Scientist: The target is a limonene-1,2-epoxide hydrolase domain-containing protein from Gordonia: MLIELPRPVAEFFDAVNSRDFDALACCLAEDISYHLAVPHPPVTGRTAVVDALRVSLTAADRVSWEPISHLADHDRTFVERVDRFWFGAHEAAIEVTGVFELAGDTIGAIRDYADLDTWRQRKAAALNAARPTDEGDR

The starting binder is a nanobody, numbered sequentially along its chain: QLQLVESGGGLVQAGGSLRLSCTASGSSDFMGWFRQGPGKEREFVASINWYTGSTYYVDSVKGRFTISRDNAKNTLYLQMNSLKSEDTAVYYCAAFEVYFTLVYYHWGKGTRVTVSS

A model of the two together, with the target as the first chain:
């Protein structure tokens, strides 16, 4: 039996995947720092992080952030994952590695690493494929 | 670069209606409305996928507010019905990218809505 994800990290992914923003808030430290894409500046504070994720996750019709593998010690968890977003039937996915730092029973910091140019291209392709045509709207 | 100009705010009695507009100088993948009430933090209200027209609303406004767009005019709307005193705020138009909405690149200047008893 391999080591499970630490509870706050597992709860974070469950909350994201169900878009349960109350549950999301519960797994975050009040002063959490979330780097959505290193080296860009972080979003700081539980309310700001939850609000930012609310906007990004609900822009899609469905999401699935899928952990693939992880390594953890006492204070940190490294998660390899795929973040999937759907716009109608059209998927945009991006490979992400995230570092989660724990603060007791909550997450105190997150740093995500991903290829931003790849994400932008895949998102644009999915959105364009999902776009109703002028003729299709009629 | 991207310019967002809101209009349509004003004074209205509780139970009344207002329609806010936001004209954009260019396109964005997603747009939405935020508001900041007296002594409160700015909060998300509603969003729309500019490509597909899919919408999302926070629970406090669901059923009362309708977000919509006119692609030809690059204009975003917020129809606000059954207004309550709790809806009093400065309303901000915003443009977002799906993954980078935590870094808000473009905000409008805001339009004030006051709901009186």
């Amino acid at each position: 039996m391999l080591i499970e994800l630490p509870r706050p990290v597992a709860e974070f992914f469950d909350a994201v995947n169900s878009r349960d923003f109350d549950a999301l808030a519960c797994c975050l430290a009040e002063d959490i720092s979330y780097h959505l894409a290193v080296p860009h500046p972080p979003v700081t504070g539980r309310t700001a992080v939850v609000d930012a994720l609310r906007v990004s996750l609900t822009a899609a019709d469905r999401v699935s952030w899928e952990p693939i593998s992880h390594l953890a010690d006492h204070d940190r968890t490294f998660v390899e994952r795929v973040d999937r977003f759907w716009f109608g039937a059209h998927e945009a996915a991006i490979e992400v590695t995230g570092v989660f730092e724990l603060a007791g029973d909550t997450i105190g910091a997150i740093r995500d690493y991903a290829d931003l140019d790849t994400w932008r291209q895949r998102k644009a392709a999915a959105l364009n494929a999902a776009r109703p045509t002028d003729e299709g709207d009629r | 670069q991207l310019q967002l100009v809101e209009s349509g705010g004003g004074l209205v009695q509780a139970g009344g209606s207002l329609r806010l507009s936001c004209t954009a100088s260019g396109s964005s993948d997603f747009m939405g409305w935020f508001r900041q009430g007296p002594g409160k933090e700015r909060e998300f209200v509603a969003s729309i996928n500019w490509y597909t027209g899919s919408t999302y609303y926070v629970d406090s406004v669901k059923g009362r507010f309708t977000i919509s767009r006119d692609n030809a005019k690059n204009t975003l709307y917020l129809q606000m019905n059954s207004l309550k005193s709790e809806d009093t705020a400065v309303y901000y138009c915003a443009a977002f990218e799906v993954y980078f909405t935590l870094v808000y690149y473009h905000w409008g200047k805001g339009t004030r809505v006051t709901v009186s008893s």

Colleague: Every structure and binding effect here is computed rather than measured.

Scientist: The binder's Ser47 has no stable contact with the target. If you tried Ser47→Asp, what would you anticipate for binding?

Colleague: A large predicted decline. The variant cannot be placed reliably on the target, so no contacts explain it. A charge may be poorly tolerated there.

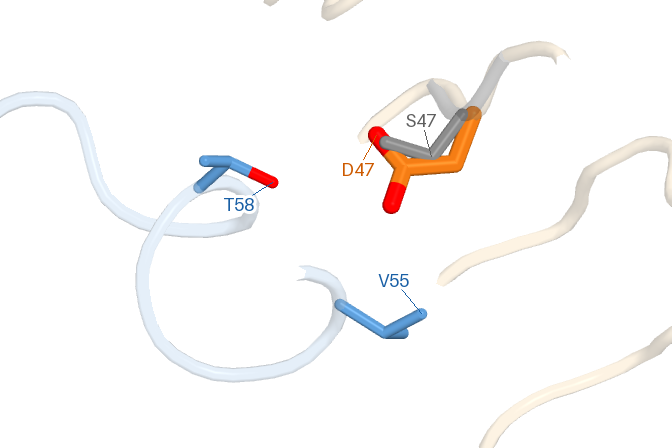
Ser47→Asp laid onto the earlier pose, with the old side chain gray, the new one orange, and target Val55 and Thr58 blue. Here and below, any dashes link polar atoms that lie close in one sampled model; only those that persist from model to model count as bonds in the text.

Scientist: The binder's Phe100 rests against target Ala37, Leu116 and Trp119. What does Phe100→Gly do to affinity?

Colleague: It raises predicted affinity greatly, making this the current lead. Glycine only grazes target Ser56, Phe85 and Trp119, but the pose shifts. Binder Val98 trades packing against target Phe85, Phe87 and Trp119 for contact with Ser56 and a backbone hydrogen bond to Lys123, while binder Tyr99 reaches target Arg120. Perhaps phenylalanine holds the loop in a less favorable arrangement.

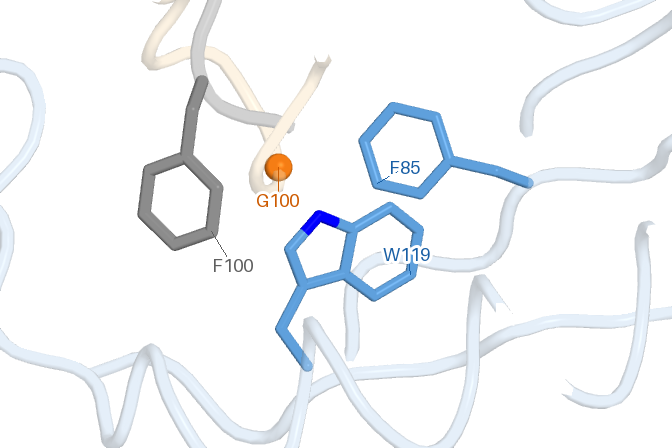
Phe100→Gly with target Phe85 and Trp119, the old binder laid onto the new pose.

Scientist: Binder Phe30 touches target Ala59 and Phe87. Would Phe30→Tyr leave binding unaffected?

Colleague: No, predicted binding drops sharply, and no dependable pose emerges. The added hydroxyl may suit that nonpolar patch poorly, though there are no contacts to confirm it.

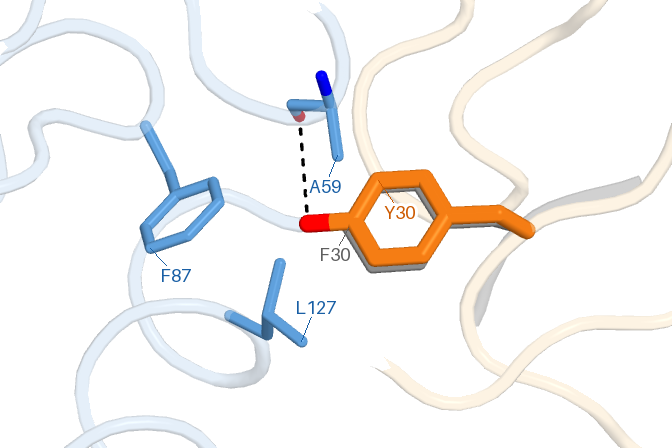
Phe30→Tyr with target Ala59, Phe87 and Leu127.

Scientist: Binder Tyr51 lies against target Leu127 and Arg131. Is Tyr51→Ile a neutral mutation?

Colleague: No, it's predicted to be beneficial, and it joins Gly100 in the current lead. Isoleucine touches the same two residues, so the contacts alone don't explain the gain. A compact hydrophobic side chain may fit that helix end better.

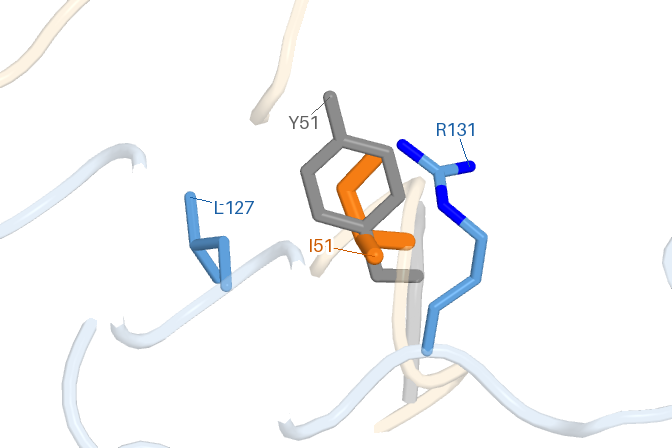
Tyr51→Ile with target Leu127 and Arg131.

Scientist: Binder Val98 makes backbone hydrogen bonds to target Trp119 and Lys123. Does Val98→Tyr hold the target more firmly than the current lead does?

Colleague: No, less firmly in the model. Tyrosine hydrogen-bonds to the target's Ser56 backbone and contacts Ser56, Ala59, Trp119 and Lys123. Of the original backbone bonds, only that to Lys123 survives, and binder Asp29 loses its salt bridge to that lysine. Those losses may outweigh the added packing.

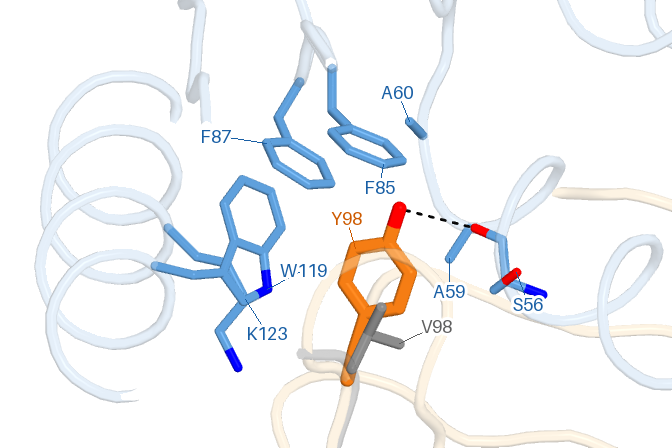
Val98→Tyr with target residues including Ser56, Ala59, Trp119 and Lys123.

Scientist: Binder Phe96 sits on target Val55. By your best estimate, does Phe96→Tyr strengthen, weaken or preserve binding?

Colleague: It preserves it, by this prediction. The ring still meets Val55, and the hydroxyl gains no target partner, which probably explains the tie. The current lead keeps phenylalanine.

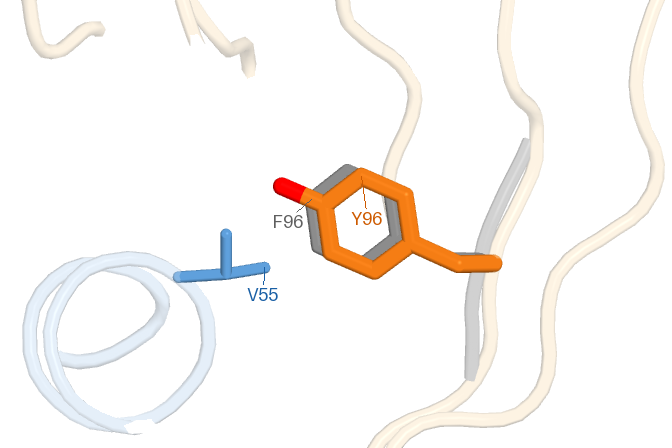
Phe96→Tyr with target Val55.

Scientist: In the current lead, Phe30 touches target Ala59, Phe87 and Leu127. What would you expect from Phe30→Ser?

Colleague: A decline in computed binding. Serine merely brushes Ala59, and binder Asp29, Phe34 and Thr52 lose their packing against target Leu127, Val55 and Ala130, respectively. New contacts, including hydrogen bonds from binder Glu41 to target Thr47 and binder Asn49 to the target's Ala59 backbone, apparently cannot replace the ring.

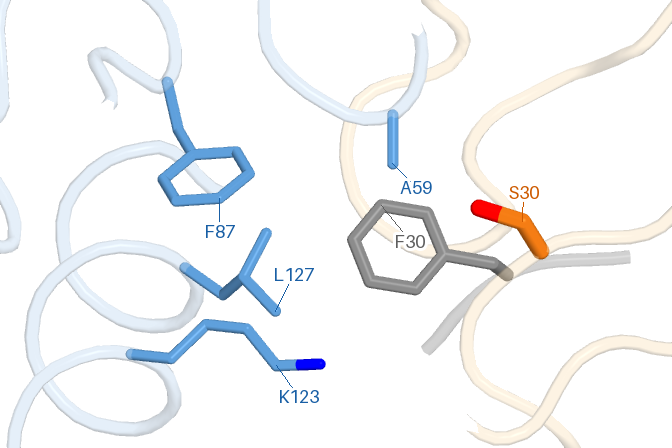
Phe30→Ser with target Ala59, Phe87, Lys123 and Leu127.

Scientist: Binder Ile51 contacts target Leu127 and Arg131. What does Ile51→Trp do to affinity?

Colleague: It reduces predicted affinity. Tryptophan keeps Arg131 but loses Leu127, suggesting that its broad ring cannot settle against both.

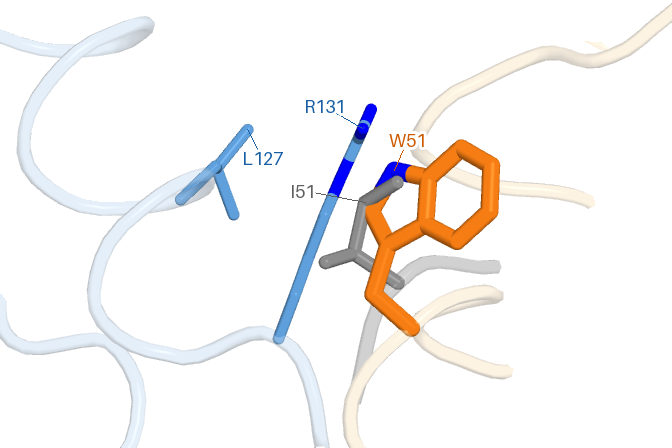
Ile51→Trp with target Leu127 and Arg131.

Scientist: The next step, Ile51→Glu, replaces that same isoleucine against target Leu127 and Arg131. Is it true that binding would be unaffected?

Colleague: No, it is expected to drop. Glutamate forms a salt bridge with Arg131 but gives up Leu127. The hydrophobic contact seems worth more than a charge pair that must compete with water, and Ile51 stays.

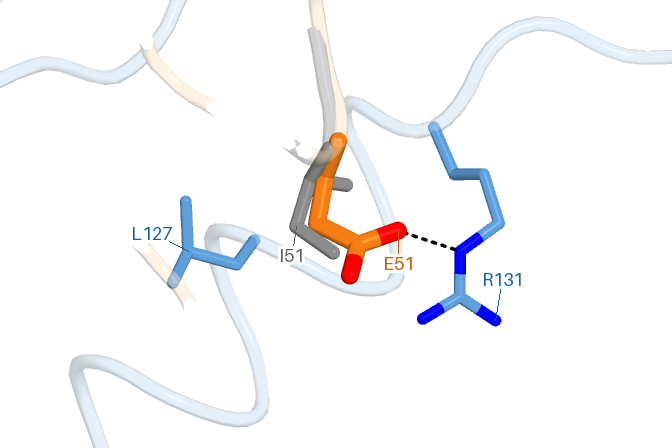
Ile51→Glu with target Leu127 and Arg131.

Scientist: Binder Thr101 nestles against target Leu53 and Trp65. Is Thr101→Ser neutral for binding?

Colleague: Yes, about neutral as modelled. Serine keeps Trp65, loses Leu53 and adds a backbone hydrogen bond to target Ser56, while binder Tyr104 picks up target His40. These gains may offset the missing methyl group. The current lead retains threonine.

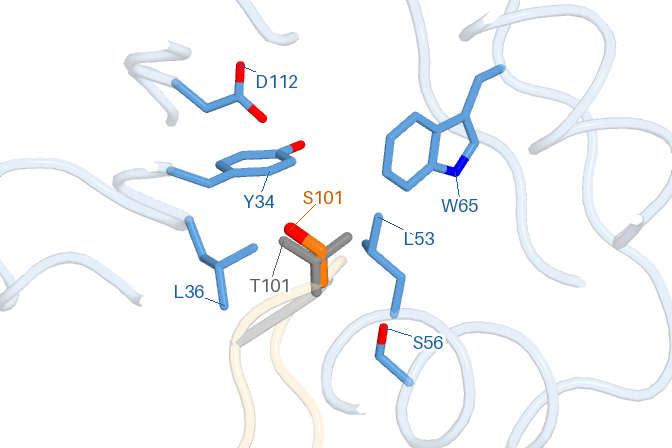
Thr101→Ser with target residues including Leu53, Ser56 and Trp65.

Scientist: And does Thr101→Phe, at that same contact with target Leu53 and Trp65, give a firmer hold?

Colleague: No, the predicted hold is far weaker. The ring touches target Leu36, Trp65 and Val96 but leaves Leu53. It may be too bulky to sit comfortably, despite its hydrophobic neighbors.

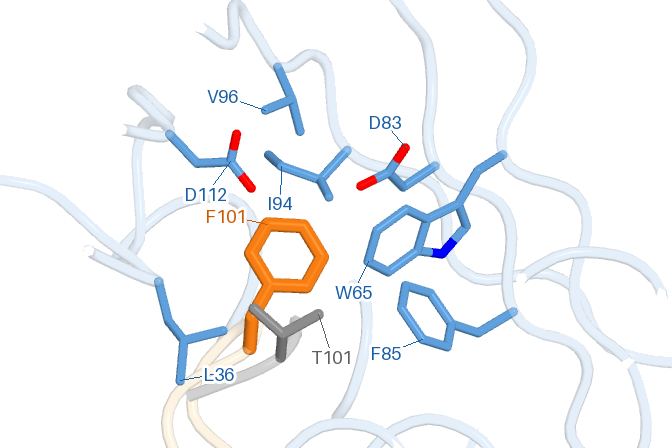
Thr101→Phe with target residues including Leu36, Trp65 and Val96.

Scientist: Thr101→Gly removes the side chain that meets target Leu53 and Trp65. Does it strengthen, weaken or preserve binding?

Colleague: It weakens it, by this prediction. Like serine, glycine makes a backbone hydrogen bond to target Ser56, but it retains neither packing contact, and binder Tyr56 loses target Arg54. Position 101 seems to need a small side chain that still reaches Trp65.

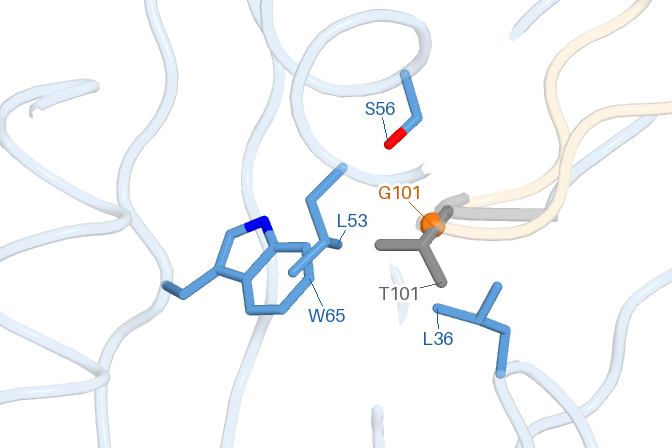
Thr101→Gly with target Leu36, Leu53, Ser56 and Trp65.

Scientist: Binder Tyr105 leans on target Val55. What would you anticipate from Tyr105→Val?

Colleague: A steep predicted decline. Valine makes no lasting target contact, binder Phe34 and Phe44 also lose Val55, and binder Asp29 loses target Leu127. Binder Thr101 gains packing and a hydrogen bond at target Leu36, evidently too little to compensate. The tyrosine may support a whole aromatic cluster around Val55.

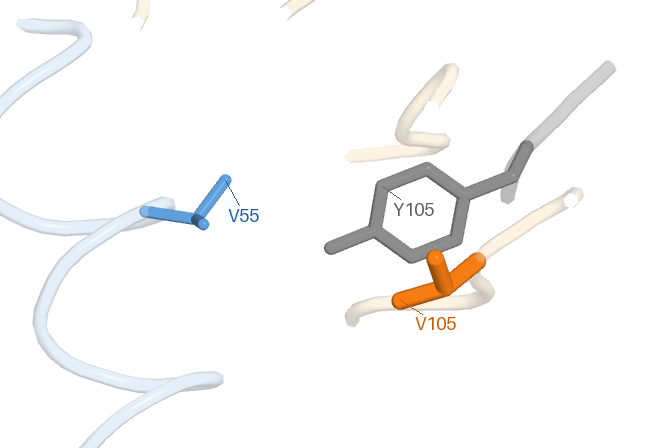
Tyr105→Val with target Val55.

Scientist: Back at binder Phe30, against target Ala59, Phe87 and Leu127, what does Phe30→Met do to affinity?

Colleague: It greatly reduces computed affinity. Methionine keeps only Ala59. As with serine, binder Asp29, Phe34 and Thr52 lose packing while Glu41 and Asn49 gain hydrogen bonds. Hydrophobicity alone seems insufficient, and the patch probably prefers a flat, wholly nonpolar ring.

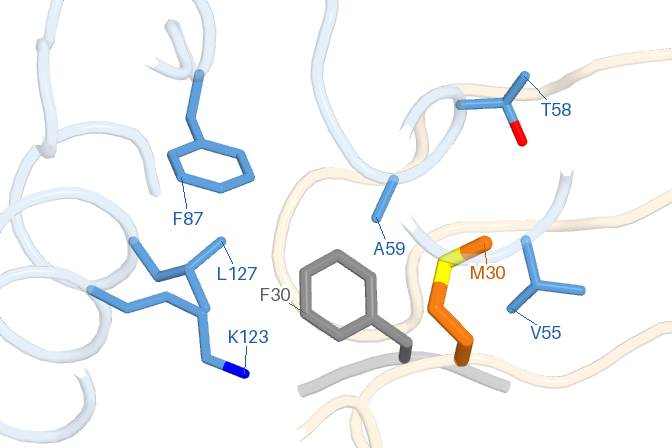
Phe30→Met with target residues including Ala59, Phe87 and Leu127.

Scientist: Binder Gly100 lightly touches target Ser56, Phe85 and Trp119. Does Gly100→Tyr bind the target more firmly than the current lead?

Colleague: Yes, more firmly in the prediction, so it is kept. Tyrosine fits among target Trp65, Asp83, Phe85, Ile94, Val96, Leu116 and Trp119, and hydrogen-bonds to Arg81 and Asp83. Binder Tyr56 loses target Arg54, and binder Val98 its backbone bond to Trp119. Since phenylalanine fares much worse than glycine, a ring alone seems not to be enough. Tyrosine probably benefits from sitting differently, in a pocket with partners for its hydroxyl.

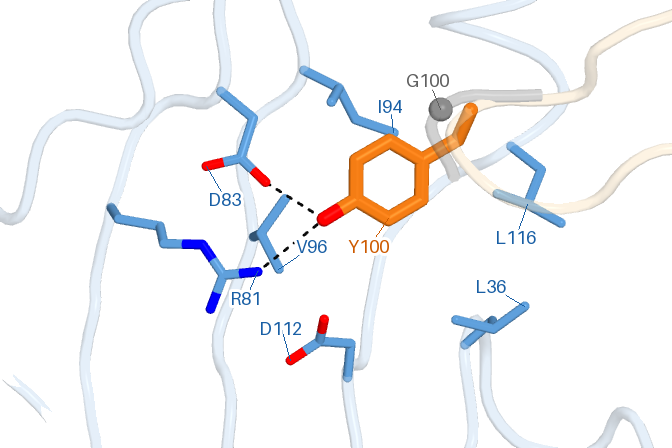
Gly100→Tyr with target residues including Arg81, Asp83, Ile94, Val96 and Leu116.

Scientist: Which design is best overall?

Colleague: The one carrying Tyr51→Ile and, by way of glycine, Phe100→Tyr. It has a confidently modelled interface and is predicted to bind far better than the start: QLQLVESGGGLVQAGGSLRLSCTASGSSDFMGWFRQGPGKEREFVASINWITGSTYYVDSVKGRFTISRDNAKNTLYLQMNSLKSEDTAVYYCAAFEVYYTLVYYHWGKGTRVTVSS

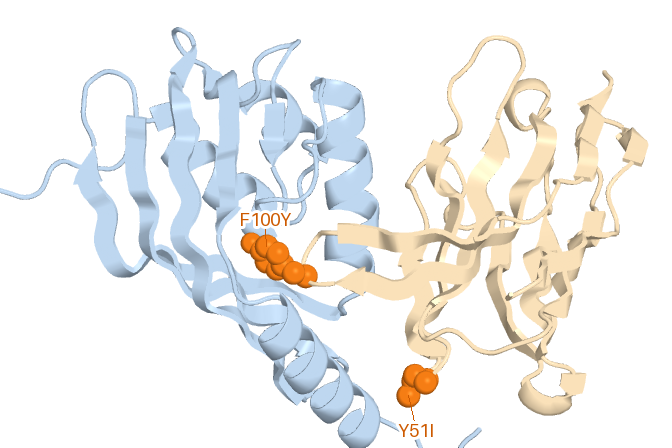
The final complex, with the target pale blue, the binder pale orange, and the binder's Ile51 and Tyr100 side chains as orange spheres.

Scientist: So what does this target want from a binder?

Colleague: The predictions favor tyrosine at binder position 100, combining hydrophobic packing with hydrogen bonds to target Arg81 and Asp83. They favor phenylalanine at 30 against target Ala59 and Phe87, compact isoleucine at 51 against target Leu127 and Arg131, and threonine or serine at 101 beside target Trp65. The binder's aromatic residues at 34, 44, 96 and 105 surround target Val55, with phenylalanine or tyrosine acceptable at 96. Target Lys123 takes salt bridges from binder Asp29 and Glu97 and a backbone hydrogen bond from Val98.

In the binder, the predictions disfavor aspartate at 47, tyrosine at 98, valine at 105, tryptophan or glutamate at 51, phenylalanine or glycine at 101, and tyrosine, serine or methionine at 30. An added contact has to be weighed against whatever it displaces.